User: The target is an SCP2 domain-containing protein from Rhodotorula.

Target sequence: MSIAVSEIPSTKLFDLIKEGLEGMSDKEKKDNIKKVNGIFEMNVKSGSNEATYTIDLKKEGKVYKGSAKPKADVTISLQDDVFQQLADGKINGQKAFMSGKLKVRGNIMLATKLDTVLKGAQKKANL

Starting minibinder: NLIAVAIFLLIHVIMSAILALLAARNNDDDDDDDDRARRLLRRLRRRFRRFRRRNPRGFRLLRRIIRRIRR

Computed backbone of the complex, before any changes:
Amino acid sequence: MSIAVSEIPSTKLFDLIKEGLEGMSDKEKKDNIKKVNGIFEMNVKSGSNEATYTIDLKKEGKVYKGSAKPKADVTISLQDDVFQQLADGKINGQKAFMSGKLKVRGNIMLATKLDTVLKGAQKKANL
Amino acid sequence: NLIAVAIFLLIHVIMSAILALLAARNNDDDDDDDDRARRLLRRLRRRFRRFRRRNPRGFRLLRRIIRRIRR
Repeated sequence: MSIAVSEIPSTKLFDLIKEGLEGMSDKEKKDNIKKVNGIFEMNVKSGSNEATYTIDLKKEGKVYKGSAKPKADVTISLQDDVFQQLADGKINGQKAFMSGKLKVRGNIMLATKLDTVLKGAQKKANL
Repeated sequence: NLIAVAIFLLIHVIMSAILALLAARNNDDDDDDDDRARRLLRRLRRRFRRFRRRNPRGFRLLRRIIRRIRR
């Protein structure tokens, strides 16, 4: 079942992430939860439209629409075009942050935990 | 692999946000921490560009899926 919001095209990204997590074995999910141990809440805005998504890599290893339950360790707010511009290579995350298009708060130590997941995704894409 | 590319993009966004915040918070007298966060951001940006270059079909599909085209 799609969790994307049609008025905000970049939210289709979250359908893909949800599909990826649902395709993992229980062992893979547990490994990712152990490595990350964090809940990320993401709010995507486009004009008057907005949608909130939670990526739970602490308790259940799933993606869902809505605010985090339990409370997120990191909260990120961004405009819809940031995803598109990053995918196009037209901006970087620092430029988006400095211009106010990307906001974040919470447990900054999770950045180091995510590096392992990023490397894993890179290896899977290369196969 | 579209799903792997999507995961990579999402993680890149999250890591970039956190590191950019860290770089901004350390503008006091601790220049070494600020330099570290900026170096990590540069490395993350280079890794992203390389990943895009090595996965052109996946990124083409992803851009088509998330592109704002309302005409």

Model: All structures and binding outcomes here are predictions, with no experimental affinity measurements behind them.

User: What happens with N1D and M15R?

Model: Predicted affinity falls, so the starting design remains the incumbent. Binder position 1 has no steady contact either way. M15, in helix 1, lies against the target's L114, D115 and L118. Arginine forms a salt bridge with D115 but leaves both leucines, probably a poor trade for nonpolar contact.

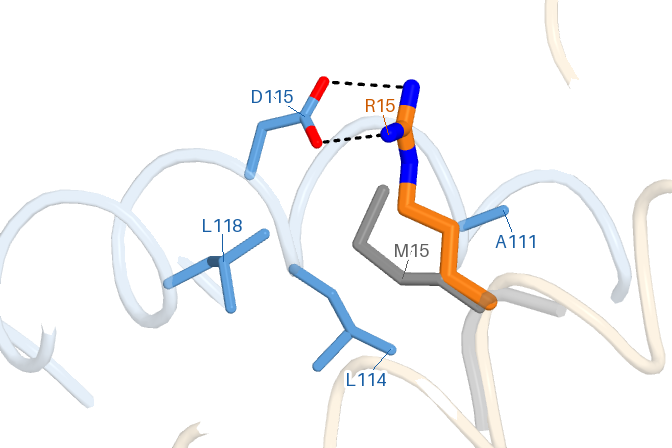
M15R beside target L114, D115 and L118, with the old side chain gray, the new one orange and target residues blue. In every panel, a dashed line is a polar contact in that particular model; only those that persist from model to model count as bonds in the text.

User: How about I3L, F8T and R68N?

Model: The calculation disfavors this variant, and it is dropped. In helix 1, position 3 moves from the target's E19 to G20, while the small threonine at 8 keeps target L118 but no longer reaches A121 or Q122. Near the binder's C-terminus, N68 gives up contact with target P9 and a salt bridge to D80. Any of these could contribute.

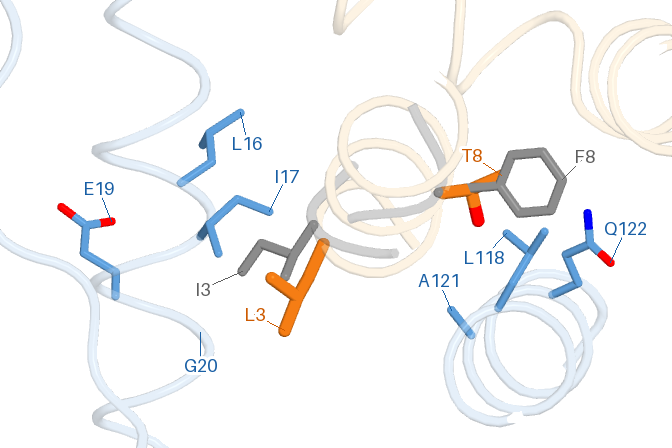
F8T and I3L with target E19, G20, L118, A121 and Q122.

User: And A17Y, F48M and F51W?

Model: Predicted affinity falls sharply, and the incumbent stays. The variant cannot be placed reliably on the target, so its contacts are unknown. In the incumbent, helix 1's A17 sits against target L102 and V104, while in helix 3, F48 meets target L86 and F51 meets Q122 and A125. Tyrosine may crowd a site suited to alanine, but the edits cannot be separated.

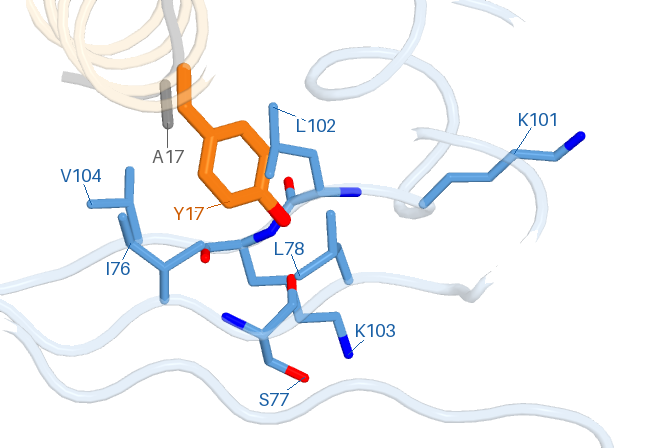
A17Y, with the variant laid onto the earlier design's pose, near target I76, L102 and V104.

User: What do N55V and R63F do?

Model: They are disfavored by the calculation and are not kept. The binder shifts, and loop position 55 goes from grazing target A125 and N126 to touching D88. In helix 4, R63 has a salt bridge with that aspartate, whereas phenylalanine rests on target Q84. Replacing a charged partner with a nonpolar neighbor probably suits D88 poorly.

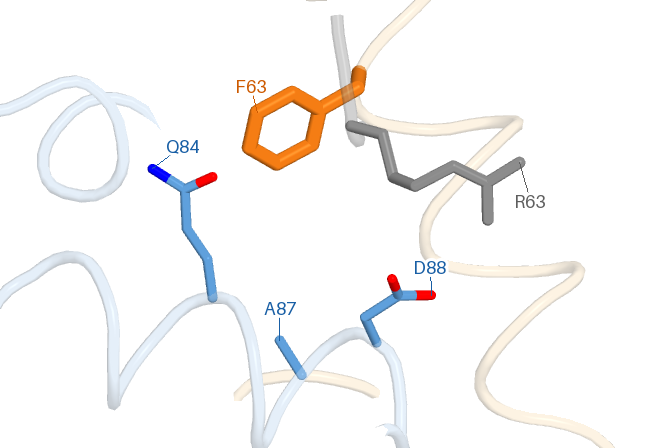
R63F near target Q84, A87 and D88.

User: What about A4L, R45Q and I66Y?

Model: Predicted affinity drops, leaving the incumbent in place. Binder positions 4 and 45 keep their target partners, A125 and N92. In helix 4, I66 touches target S10, L13, F83 and Q84, with a backbone hydrogen bond to Q84. Tyrosine gains P9 but loses L13, F83 and that bond, suggesting that the ring fits less well.

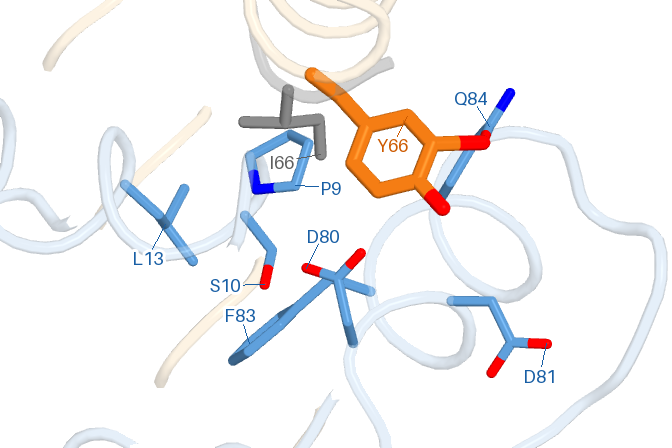
I66Y among target P9, S10, L13, F83 and Q84.

User: How does S16Y with R68D fare?

Model: The calculation disfavors the pair, so neither is carried forward. Y16, in helix 1, makes fuller contact with target G93 than serine does. D68 still touches target P9 but loses the salt bridge to D80, and binder L41 leaves target Q94. An added negative charge near D80 may be part of the cost.

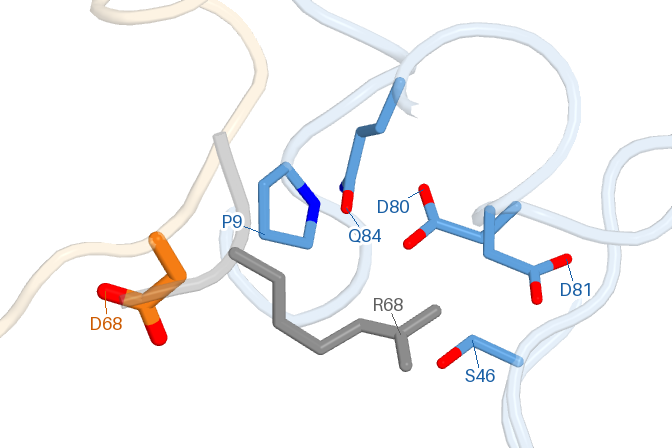
R68D near target P9 and D80.

User: What comes of L9V, L22A and R71N?

Model: Predicted affinity rises, and this variant becomes the incumbent. In helix 1, L9 and L22 only skim the target, whereas V9 settles against target A87 and A22 against I108. Position 71 has no steady contact either way. Binder A17 also gains target I76, and binder L21 gains R105 and I108, though some contacts elsewhere lapse. Smaller side chains may let the helix seat more closely, but no single edit can take the credit.

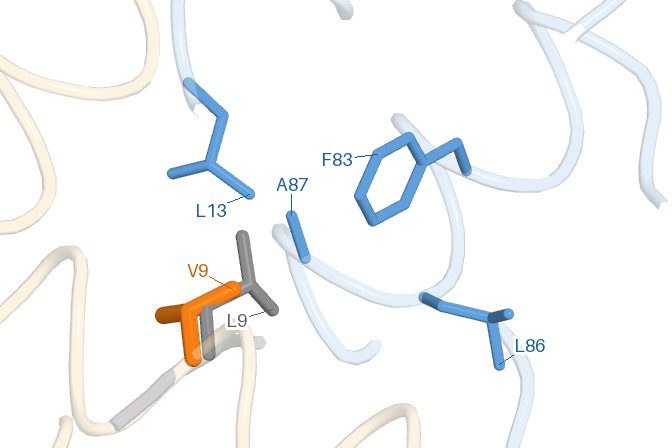
L9V beside target L13, F83, L86 and A87.

User: What if I3L is paired with I66L?

Model: Predicted affinity falls, and both are discarded. L3 again swaps target E19 for G20. L66 keeps target S10 and L13 and adds K12, but loses the backbone hydrogen bond to Q84. Binder L10 also parts from target M42. Leucine is as nonpolar as isoleucine, so branching and shape are the likely issue.

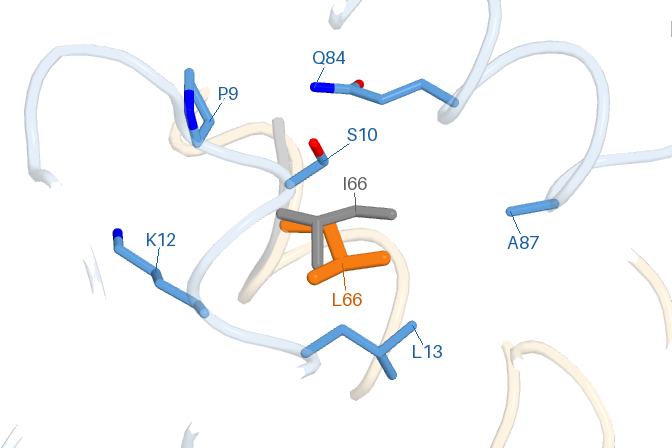
I66L with target S10, K12, L13 and Q84.

User: And F8Y, A23V and R45K?

Model: Predicted affinity is about the same, so the incumbent holds. Y8 keeps target L118 and Q122 and adds A121, consistent with either aromatic ring fitting here. Binder position 23 only brushes target Q94 in both forms. K45 stays on target N92 and adds a hydrogen bond to Q94, with no net benefit to the variant.

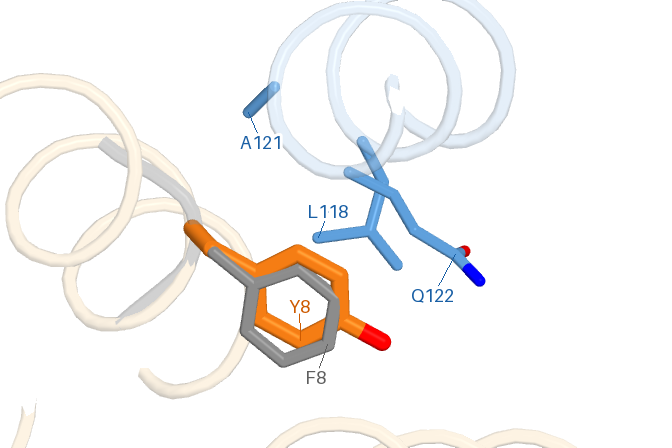
F8Y against target L118, A121 and Q122.

User: What is the effect of L10P and R25Q?

Model: The calculation sees little difference, and the edits are not adopted. In helix 1, P10 retains target L13 and I17 but loses M42 and I55. Position 25 stays at the fringe, near target I108. Proline usually strains a helix, and although a few contacts form elsewhere, they do not clearly explain the tolerance.

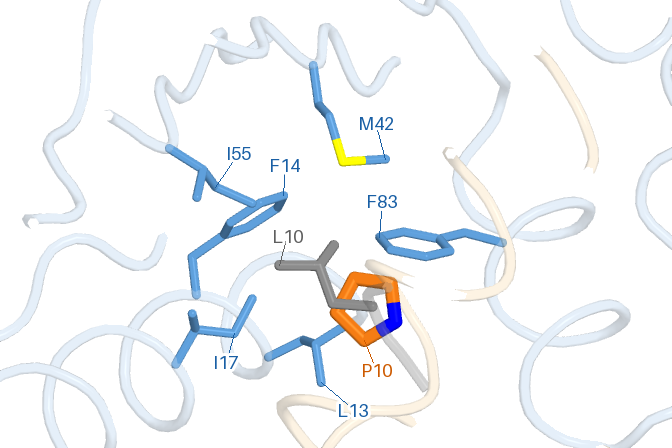
L10P among target L13, I17, M42 and I55.

User: How do V13I and R68N turn out?

Model: The calculation favors them, and both enter the new incumbent. In helix 1, I13 keeps valine's target partners, F83 and L86, and its extra carbon may fill that nonpolar site better. N68 loses the salt bridge to target D80 and a hydrogen bond to S46, and hardly reaches P9, so those interactions appear dispensable here. Elsewhere, binder I3 gains target L16, binder L10 regains target F14, and binder R45 hydrogen-bonds to target Q94.

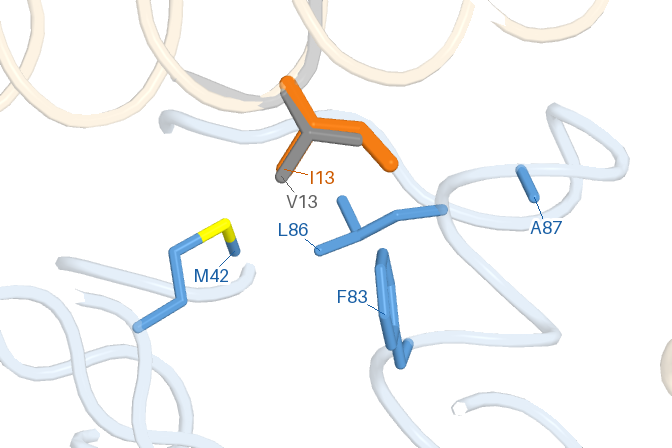
V13I beside target F83 and L86.

User: What about I3L with F8L?

Model: Predicted affinity declines, and the incumbent is unchanged. L3 trades target L16 and E19 for G20. L8 reaches target L118, A121 and Q122, but binder A4 loses target K124 and A125, and binder I7 loses A121. The start of helix 1 seems to sit less well, though either edit could be responsible.

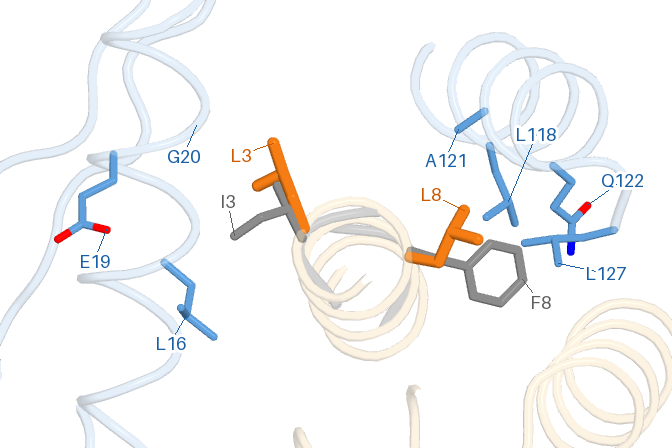
F8L and I3L with target L16, E19, G20, L118, A121 and Q122.

User: And R38M, L41V and R52I?

Model: This variant is disfavored by the calculation and set aside. All three edits lie in helix 3. M38 makes only a glancing contact with target Q94, which the shorter V41 no longer reaches. I52 cannot reproduce arginine's hydrogen bond to the backbone of target D88. Both losses plausibly loosen this helix's hold.

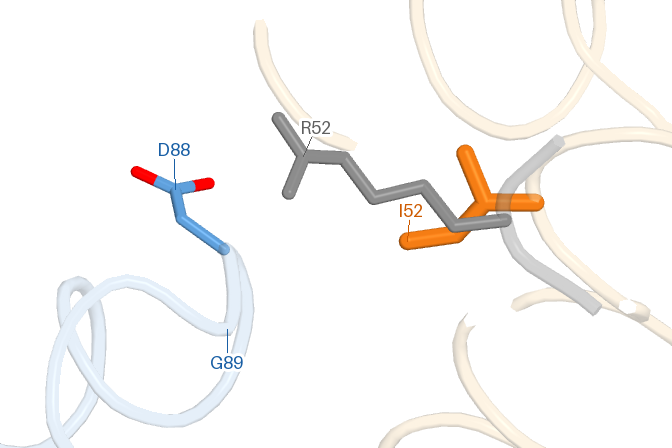
R52I near target D88 and G89.

User: What happens with L2Q, R52Y and R63E?

Model: Predicted affinity falls steeply, so none is retained. Q2, in helix 1, still touches target L16. Y52 lies against target G89 without the hydrogen bond to D88's backbone, and E63 loses the salt bridge to D88. Removing both arginines and bringing an acid near that aspartate probably accounts for much of the drop.

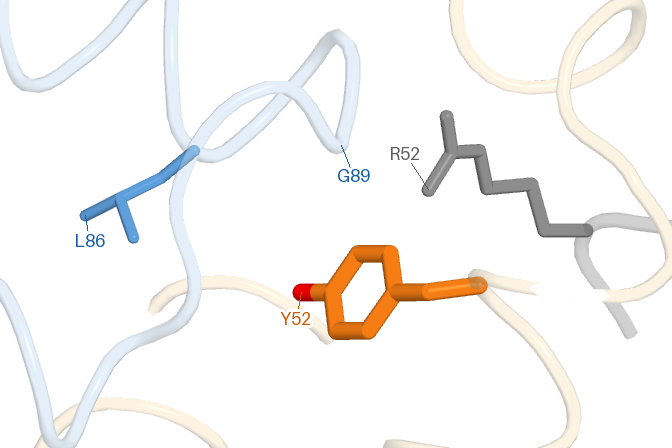
R52Y near target L86 and G89, with the old binder laid onto the new pose.

User: How about R45V and R47D?

Model: Predicted affinity is essentially unchanged, and the incumbent stays. In helix 3, V45 keeps target N92 but loses the hydrogen bond to Q94. D47 gives up target L118 and the salt bridge to D115, only grazing Q122. Binder R43 now pairs with D115 instead, which may compensate.

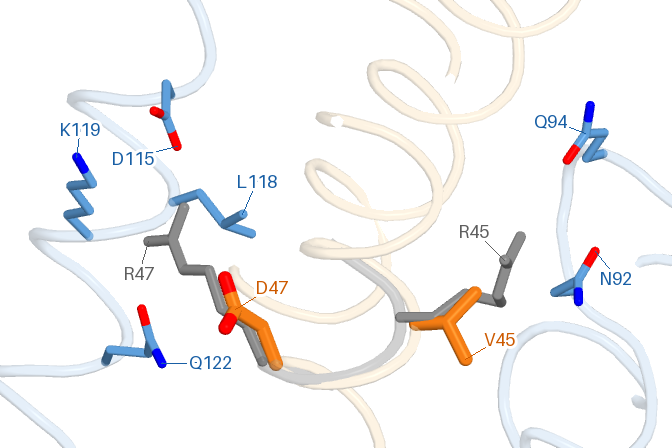
R47D and R45V with target N92, Q94, D115, L118 and Q122.

User: What do I13S and F48L do?

Model: The calculation strongly disfavors them, and they are rejected. S13 keeps target F83 but loses L86, while L48, in helix 3, only skims the stretch around target G89 where phenylalanine rests. The binder shifts, and helix 1 loses contacts with target M42, V104 and F97. A small polar residue likely leaves the nonpolar site underfilled, though F48L may contribute too.

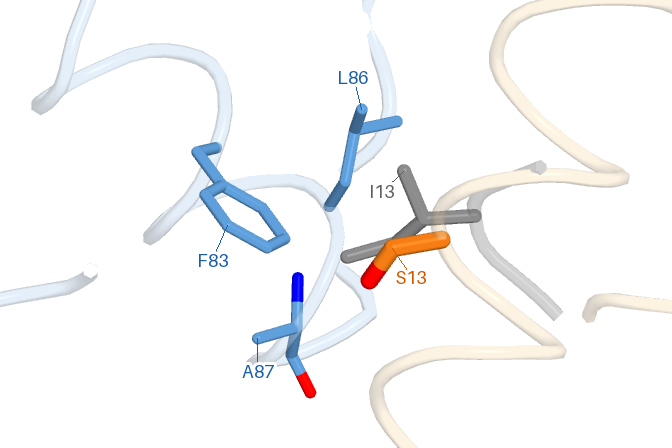
I13S beside target F83, L86 and A87.

User: And F8Q, A17Y and I65Q?

Model: Predicted affinity falls by a wide margin, and the incumbent stands. Q8 keeps target L118 but loses Q122, and Q65, in helix 4, has only slight contact with target K12 and P9. Y17 keeps target I76 and L102, loses V104, and reaches L78, G93 and F97. Meanwhile, binder I3 and A4 lose contacts. The tyrosine may wedge helix 1 out of place, which would fit both A17Y variants, though neither isolates it.

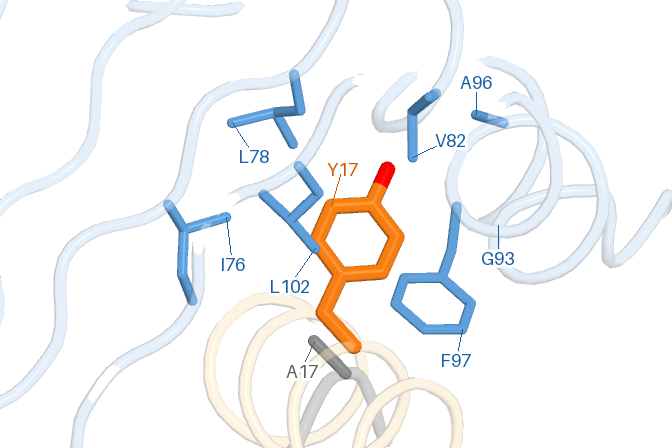
A17Y among target I76, L78, G93, F97 and L102.

User: Which design is best overall?

Model: It is the incumbent carrying L9V, V13I, L22A, R68N and R71N. Its predicted affinity is far above that of the start, and its interface is modelled with confidence.

Final sequence: NLIAVAIFVLIHIIMSAILALAAARNNDDDDDDDDRARRLLRRLRRRFRRFRRRNPRGFRLLRRIIRNIRN

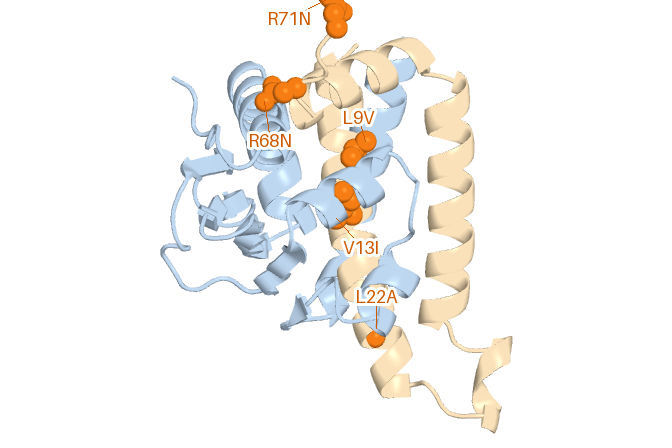
The final complex, with the target pale blue, the binder pale orange and side chains that differ from the start as orange spheres.

User: What does this target want from a binder?

Model: The predictions favor a nonpolar helix laid along the target's hydrophobic surface. Binder I7, L10, I11, I14, I18 and L21 form its core, meeting target residues such as I17, F40, M42, I76, F97, I108 and L114. Of these binder positions only 10 is varied, and it tolerates proline, so their importance is inferred from contacts.

Side-chain size appears to matter along that helix. The favored design has isoleucine at 13 against target F83 and L86, small residues at 9, 17 and 22, an aromatic ring at 8 by target L118 and Q122, and methionine at 15 over target L114 and L118. Beyond it, the predictions favor R52 and R63 around target D88, L41 by target Q94, F48 by target G89, and I66 near target L13 and Q84. Arginine looks optional at 45, 47 and 68.

The edits to avoid are tyrosine at 17, serine at 13, arginine at 15, leucine at 3, nonaromatic residues at 8, leucine or tyrosine at 66, and loss of the arginines facing target D88. Each appears only alongside other edits, so these are tendencies in the predictions rather than isolated effects.